Designing a minibinder for an archaeal Sm domain-containing protein

The target is an Sm domain-containing protein from Hadesarchaea archaeon.

Target sequence: MVEVPGLEERVGSPIRVFSKDGREIRGTLRSCDEHQNLVLEGAEEYSDQKLLRRHALLFLKGGNIRVIEV

Starting binder: DSKNYLEFDVEKLSPGEFLVRVYAAKELLKKLDFNKIDFNSVVPLGEGITLVKAPPSATAEDVAKKVLKYLESIQ

Predicted structure:
């Protein structure tokens, strides 16, 4: 599980999430919790630089996350 | 860790009508029972996808909060 200090200060801002399975997910951070579970608005999910899915509202479990870029 | 893998999305189709997609390991998907969540009605569509009816005023965030609370209760 990856810890990002001050992540709650980024609510409302675009972020990039790199999952442990190699996907990159971009979206506006809507909420986060103490376990770094995230809710992303307008999320776009990429694998091998190709768009896989778009999500209006996507929940990600913190255990799936390798890196968060803010 | 496959038992920590959990994602879901919520898409509003129309007032009070939402599509919820859960992305998780097969074992977790088998445990899902959306009838236990406080929604007006649910229709399982297979492969972790559920059609959810909620009050017309409900937002996708309202639906997501209920789904999250349920998923936390069964882990």
């Amino acid at each position: 599980m990856v810890e990002v200090p001050g992540l709650e200060e980024r609510v409302g801002s675009p972020i990039r999430v790199f999952s442990k399975d190699g996907r990159e997910i971009r979206g506006t951070l809507r909420s986060c919790d103490e376990h770094q579970n995230l809710v992303l608005e307008g999320a776009e999910e990429y694998s091998d630089q190709k768009l896989l899915r778009r999500h209006a509202l996507l929940f990600l479990k913190g255990g799936n996350i390798r890196v968060i870029e803010v | 860790d496959s038992k920590n893998y959990l994602e879901f999305d919520v898409e509003k189709l129309s007032p009070g009508e939402f599509l919820v997609r859960v992305y998780a390991a097969k074992e977790l998907l088998k445990k899902l029972d959306f009838n236990k969540i406080d929604f007006n009605s649910v229709v399982p569509l297979g492969e972790g996808i559920t059609l959810v009816k909620a009050p017309p005023s409900a937002t996708a965030e309202d639906v997501a909060k209920k789904v999250l609370k349920y998923l936390e209760s069964i882990q």

All structures and binding effects described here come from computation, and none has been measured.

The first variant, D9L, is predicted to be strongly deleterious. On the binder's first strand, D9 hydrogen bonds to the target's H55 and rests against both H55 and L58. With leucine there, the binder can no longer be placed reliably. Leucine cannot make that side-chain hydrogen bond, which may explain the loss.

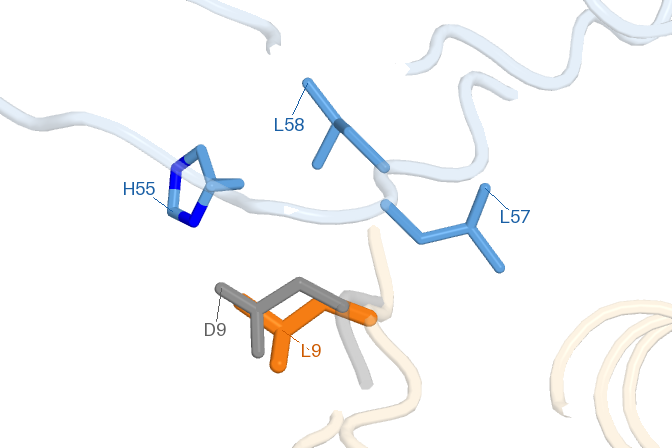
D9L near target H55, L57 and L58, with the old side chain in gray, the new one in orange and target residues in blue. The close-ups each come from a single predicted structure, whose polar contacts are dashed; the discussion ignores those that don't recur across predictions.

F8W scores far below the starting design. Binder F8 pairs its backbone with the target's F59 and lays its ring against the same residue. The tryptophan variant has no dependable docked structure, perhaps because the larger ring is a poor fit where the strands meet.

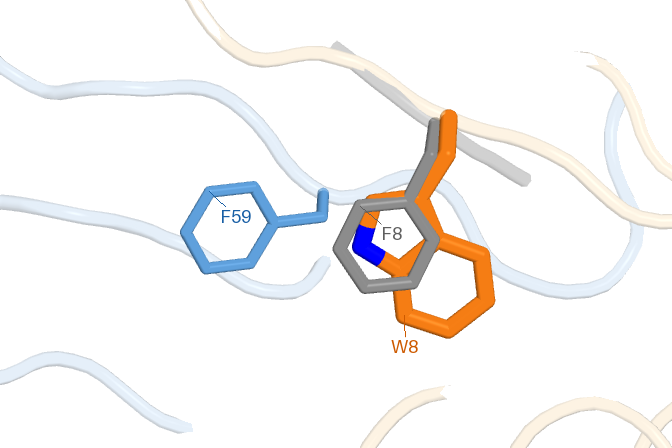
F8W beside target F59.

E7D is predicted to destabilize the complex. E7, also on the first strand, forms a salt bridge with target R23 and touches L60, although it lies near the like-charged E45. Aspartate keeps the charge but is a carbon shorter and may struggle to reach the arginine. The binding mode becomes uncertain, and the starting design stays ahead.

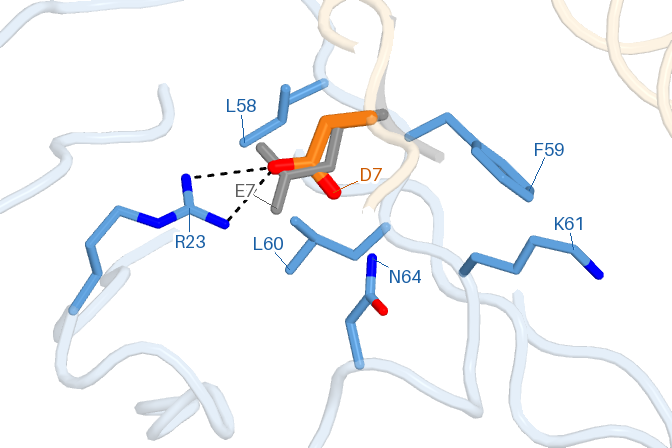
E7D with target R23, L58, F59, L60, K61 and N64.

Y5K + K12P outperforms the starting design in silico and becomes the current lead. In the binder's opening loop, Y5 only grazes target D21, R23 and N64, whereas lysine settles against N64. On the first strand, K12 has no consistent partner, and proline just brushes target A56. Binder L6 loses a backbone hydrogen bond to target N64, while binder E72 is no longer near the like-charged target D33. Easing that repulsion could help, but neither substitution can be credited separately.

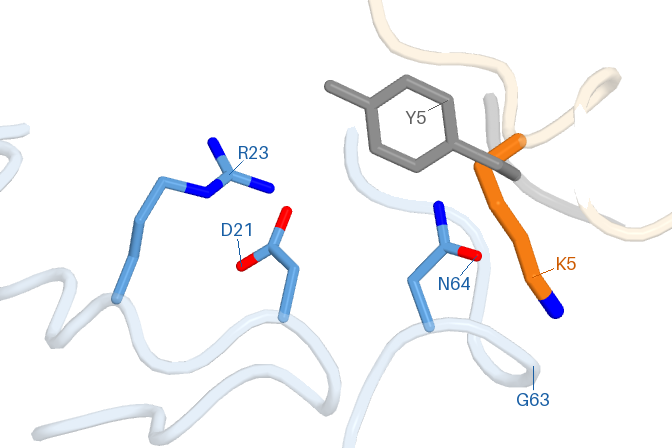
Y5K with target D21, R23, G63 and N64.

L6E + L68M is predicted to be harmful and is set aside. In the binder's loop, L6 lightly touches target F59, K61 and N64, while glutamate leans on K61 without forming a salt bridge. On the second helix, methionine meets target F59 just as L68 does. The contacts do not reveal which substitution is costly.

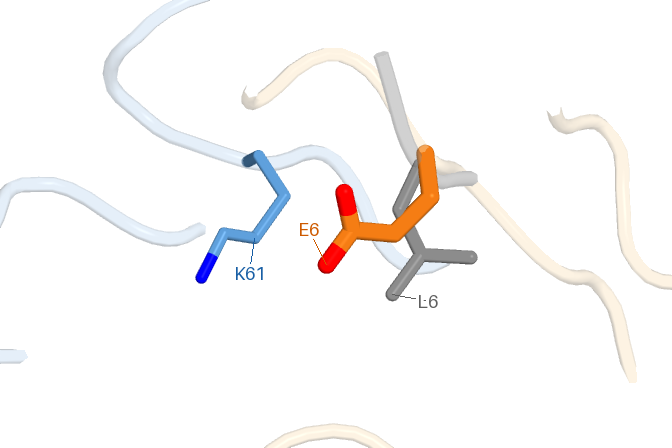
L6E beside target K61.

K5F is predicted to be beneficial and joins P12 in the current lead. Where lysine contacts only the target's N64, phenylalanine also lies against K20 and D21. Its neighbors engage too: binder L6 gains backbone hydrogen bonds with target K61 and N64, and binder E7 hydrogen bonds to N64. The ring plausibly helps seat this whole stretch of the binder.

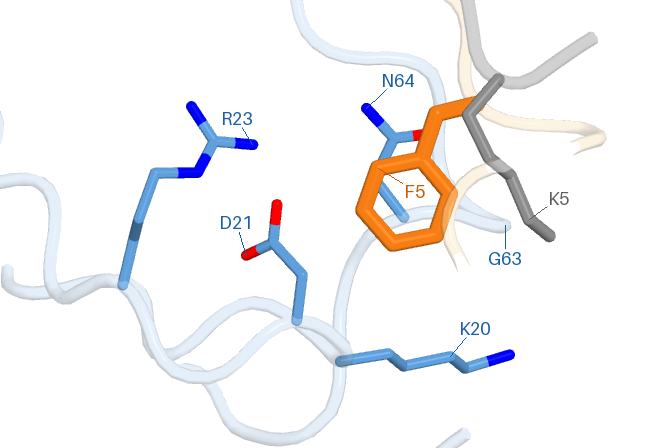
K5F with target K20, D21, R23, G63 and N64.

E61R is predicted to be neutral, so glutamate stays. From the binder's second helix, E61 makes a salt bridge with target R30. Arginine instead hydrogen bonds to the backbone of R30 and reaches target L57. Since reversing the charge is tolerated, the salt bridge appears to be replaceable.

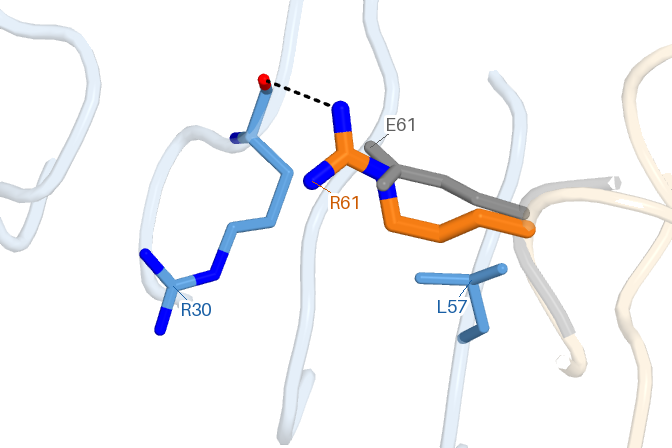
E61R with target R30 and L57.

F5Y underperforms the current lead in silico and is dropped. Tyrosine keeps the contact with target N64 but gives up those that phenylalanine makes with K20 and D21. The added hydroxyl may be awkward to accommodate here without a hydrogen-bonding partner.

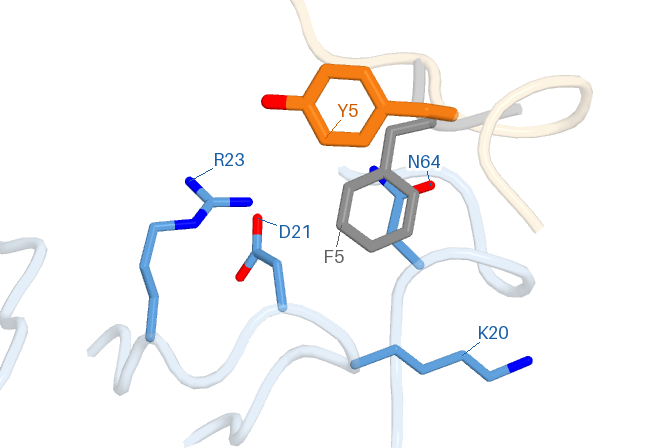
F5Y with target K20, D21, R23 and N64.

F8W + A64V scores far below the current lead. This time W8 keeps the backbone pairing and side-chain contact with target F59, and valine on the second helix presses on target L57, which A64 hardly reaches. Binder L6, Y23 and E61 gain contacts with target N64, R53 and R30, respectively, but binder F5 comes away from K20, D21 and N64. Tryptophan is the likelier cause, given its earlier result, although valine is not tested alone.

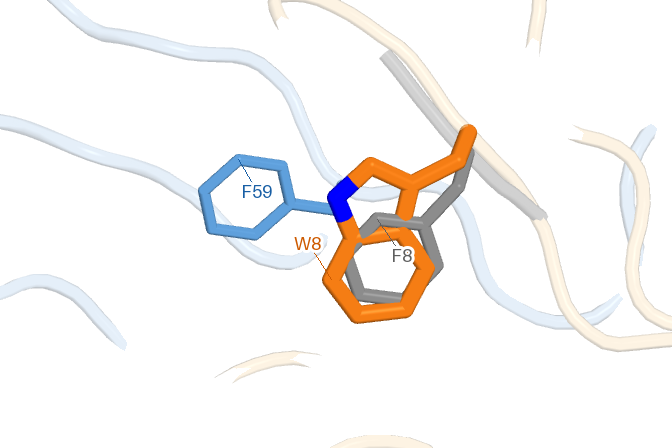
F8W next to target F59.

D9E + R21K is predicted to be very harmful, and the complex cannot be modeled with confidence. R21, on the binder's second strand, has no lasting contact with the target, while D9 holds target H55 and L58. Glutamate's extra length may misplace the group that bonds to H55, though an effect of K21 cannot be excluded.

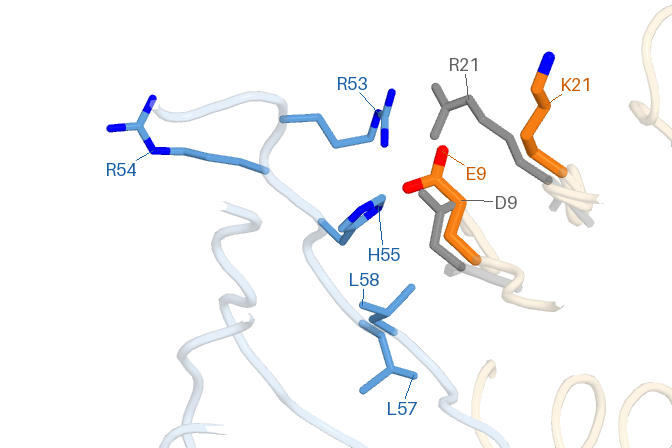
D9E + R21K with target R53, R54, H55, L57 and L58.

A64L is predicted to stabilize the complex and is carried forward in the current lead. Alanine scarcely meets target L57, but leucine extends from the second helix to both L57 and V39, probably filling out a hydrophobic patch. Binder E11 also gains a hydrogen bond to the backbone of target A56. Binder F5 loses touch with target K20 and D21, so those particular contacts seem dispensable.

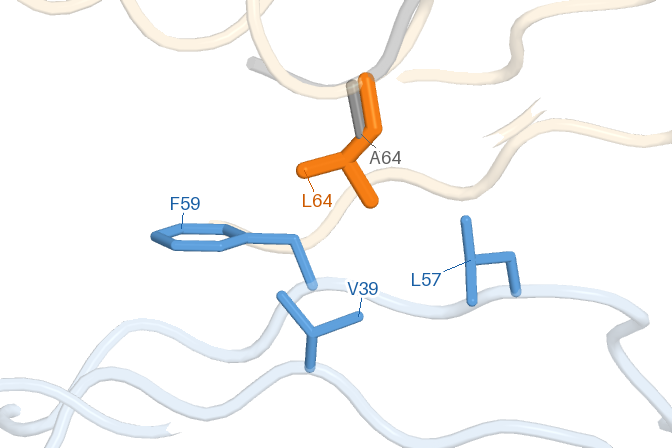
A64L with target V39, L57 and F59.

D9E + V10E is predicted to be severely deleterious, leaving no trustworthy arrangement of the two chains. In the current lead, D9 bonds to target H55 and V10 pairs its backbone with target L57. The variant lengthens one side chain and puts a charge on the other, in a stretch that runs along target leucines. Either could disturb the strand pairing, and their effects are not separated.

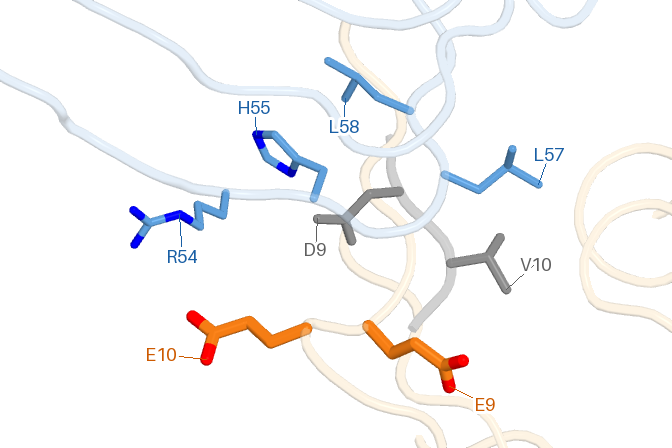
D9E + V10E laid onto the earlier design's pose, with target R54, H55, L57 and L58.

F8L + P12V falls far below the current lead in silico. L8 retains the backbone pairing and side-chain contact with target F59, while V12 loses proline's faint touch on target A56. Binder L64 picks up F59, but binder D9 leaves target L58 and binder E11 loses its bond to A56. The strand may sit less well without the phenyl ring, the rigid proline or both.

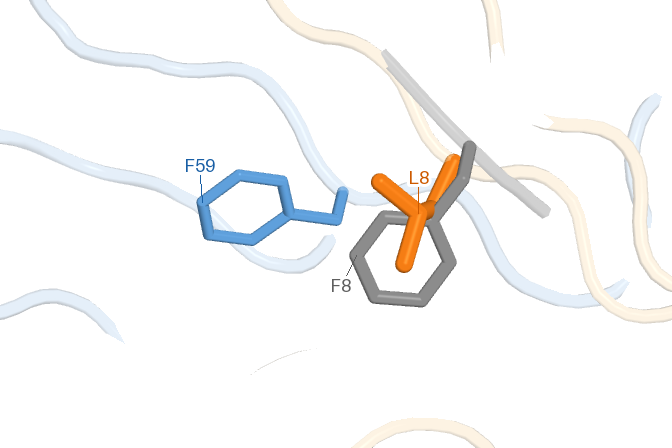
F8L beside target F59.

L6W is predicted to be harmless but brings no gain, and leucine stays. Both side chains lie against target F59 and K61. With tryptophan, the backbone hydrogen bonds to target K61 and N64 disappear, as does the bond from binder E11 to target A56. The broader ring may make up for these losses.

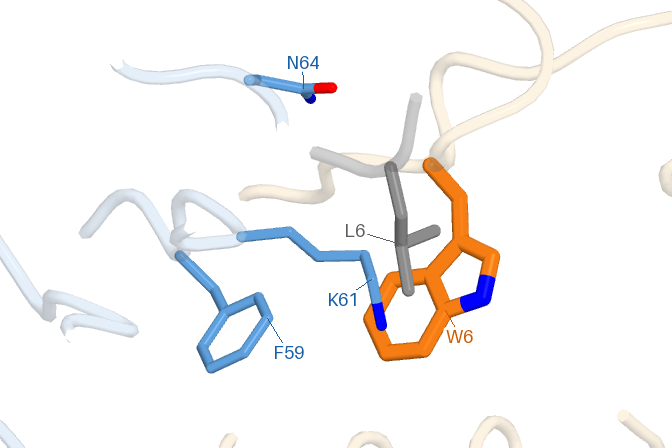
L6W with target F59, K61 and N64.

E61L scores level with the current lead and is not adopted. Leucine trades the salt bridge to target R30 for a nonpolar contact with target L57. As with arginine, touching L57 seems to be a fair exchange.

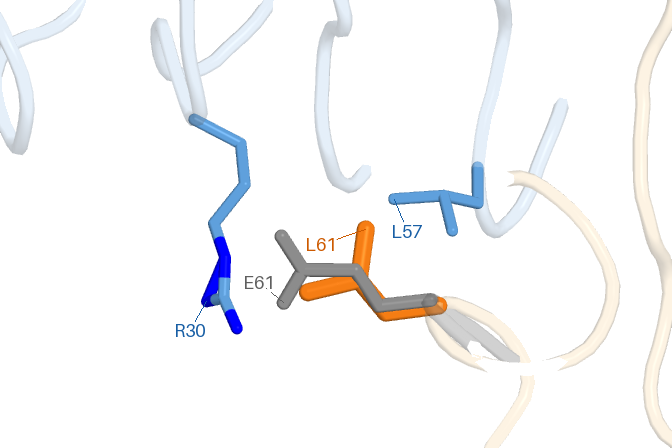
E61L with target R30 and L57.

L6Y is predicted to be neutral, leaving the current lead in place. Like tryptophan, tyrosine keeps contact with target F59 and K61 but lacks the backbone bonds to K61 and N64, and binder E11 again releases target A56. This loop position evidently has room for an aromatic ring.

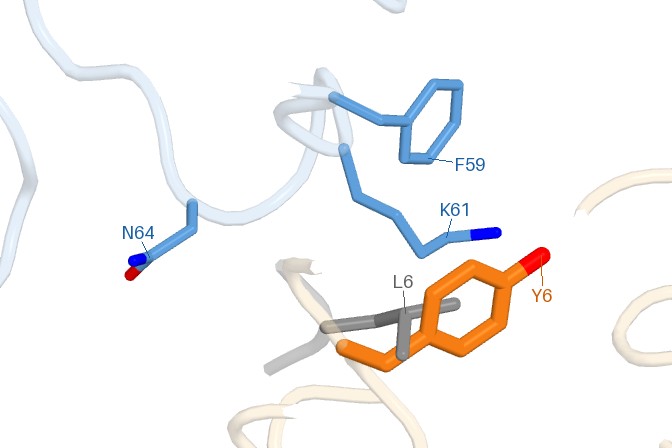
L6Y with target F59, K61 and N64.

E11Q makes no appreciable difference in silico and is not kept. On the first strand, E11 hydrogen bonds to the backbone of target A56, whereas glutamine only skims that residue. The bond probably contributes little, in keeping with the two aromatic variants at position 6.

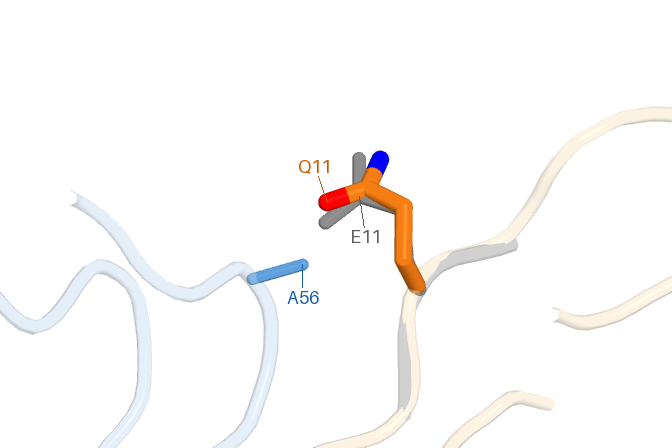
E11Q beside target A56.

The best design overall carries Y5F + K12P + A64L. It scores far above the starting binder, and its interface is predicted with confidence.

Final binder: DSKNFLEFDVEPLSPGEFLVRVYAAKELLKKLDFNKIDFNSVVPLGEGITLVKAPPSATAEDVLKKVLKYLESIQ

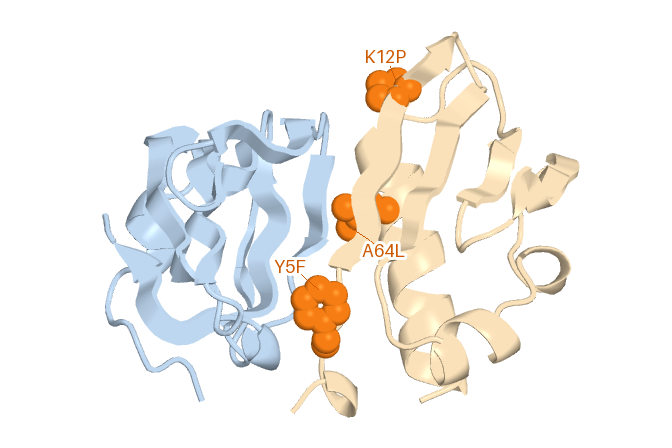
The final complex, with the target in pale blue, the binder in pale orange and side chains that differ from the start as orange spheres.

For this target, the predictions favor a binder strand whose backbone pairs with target L57 and F59, with closely matched side chains along it. That means glutamate at binder position 7 for target R23, phenylalanine at 8 against F59, and aspartate at 9 for H55, with valine retained at 10. Around that strand, they favor phenylalanine at 5 beside target N64 and leucine at 64 against target V39 and L57. Leucine at 68 and proline at 12 are reasonable to keep, although neither is tested alone.

There is more freedom at binder position 6, which accepts leucine, tryptophan or tyrosine, at 11, which accepts glutamate or glutamine, and at 61, which accepts glutamate, arginine or leucine. The predictions argue against tyrosine or lysine at 5, aspartate at 7, tryptophan at 8 and leucine at 9. Glutamate at 6, 9 or 10 and leucine at 8 also warrant caution, though they appear only in combinations. Along the paired strand, even a chemically conservative substitution can carry a predicted cost.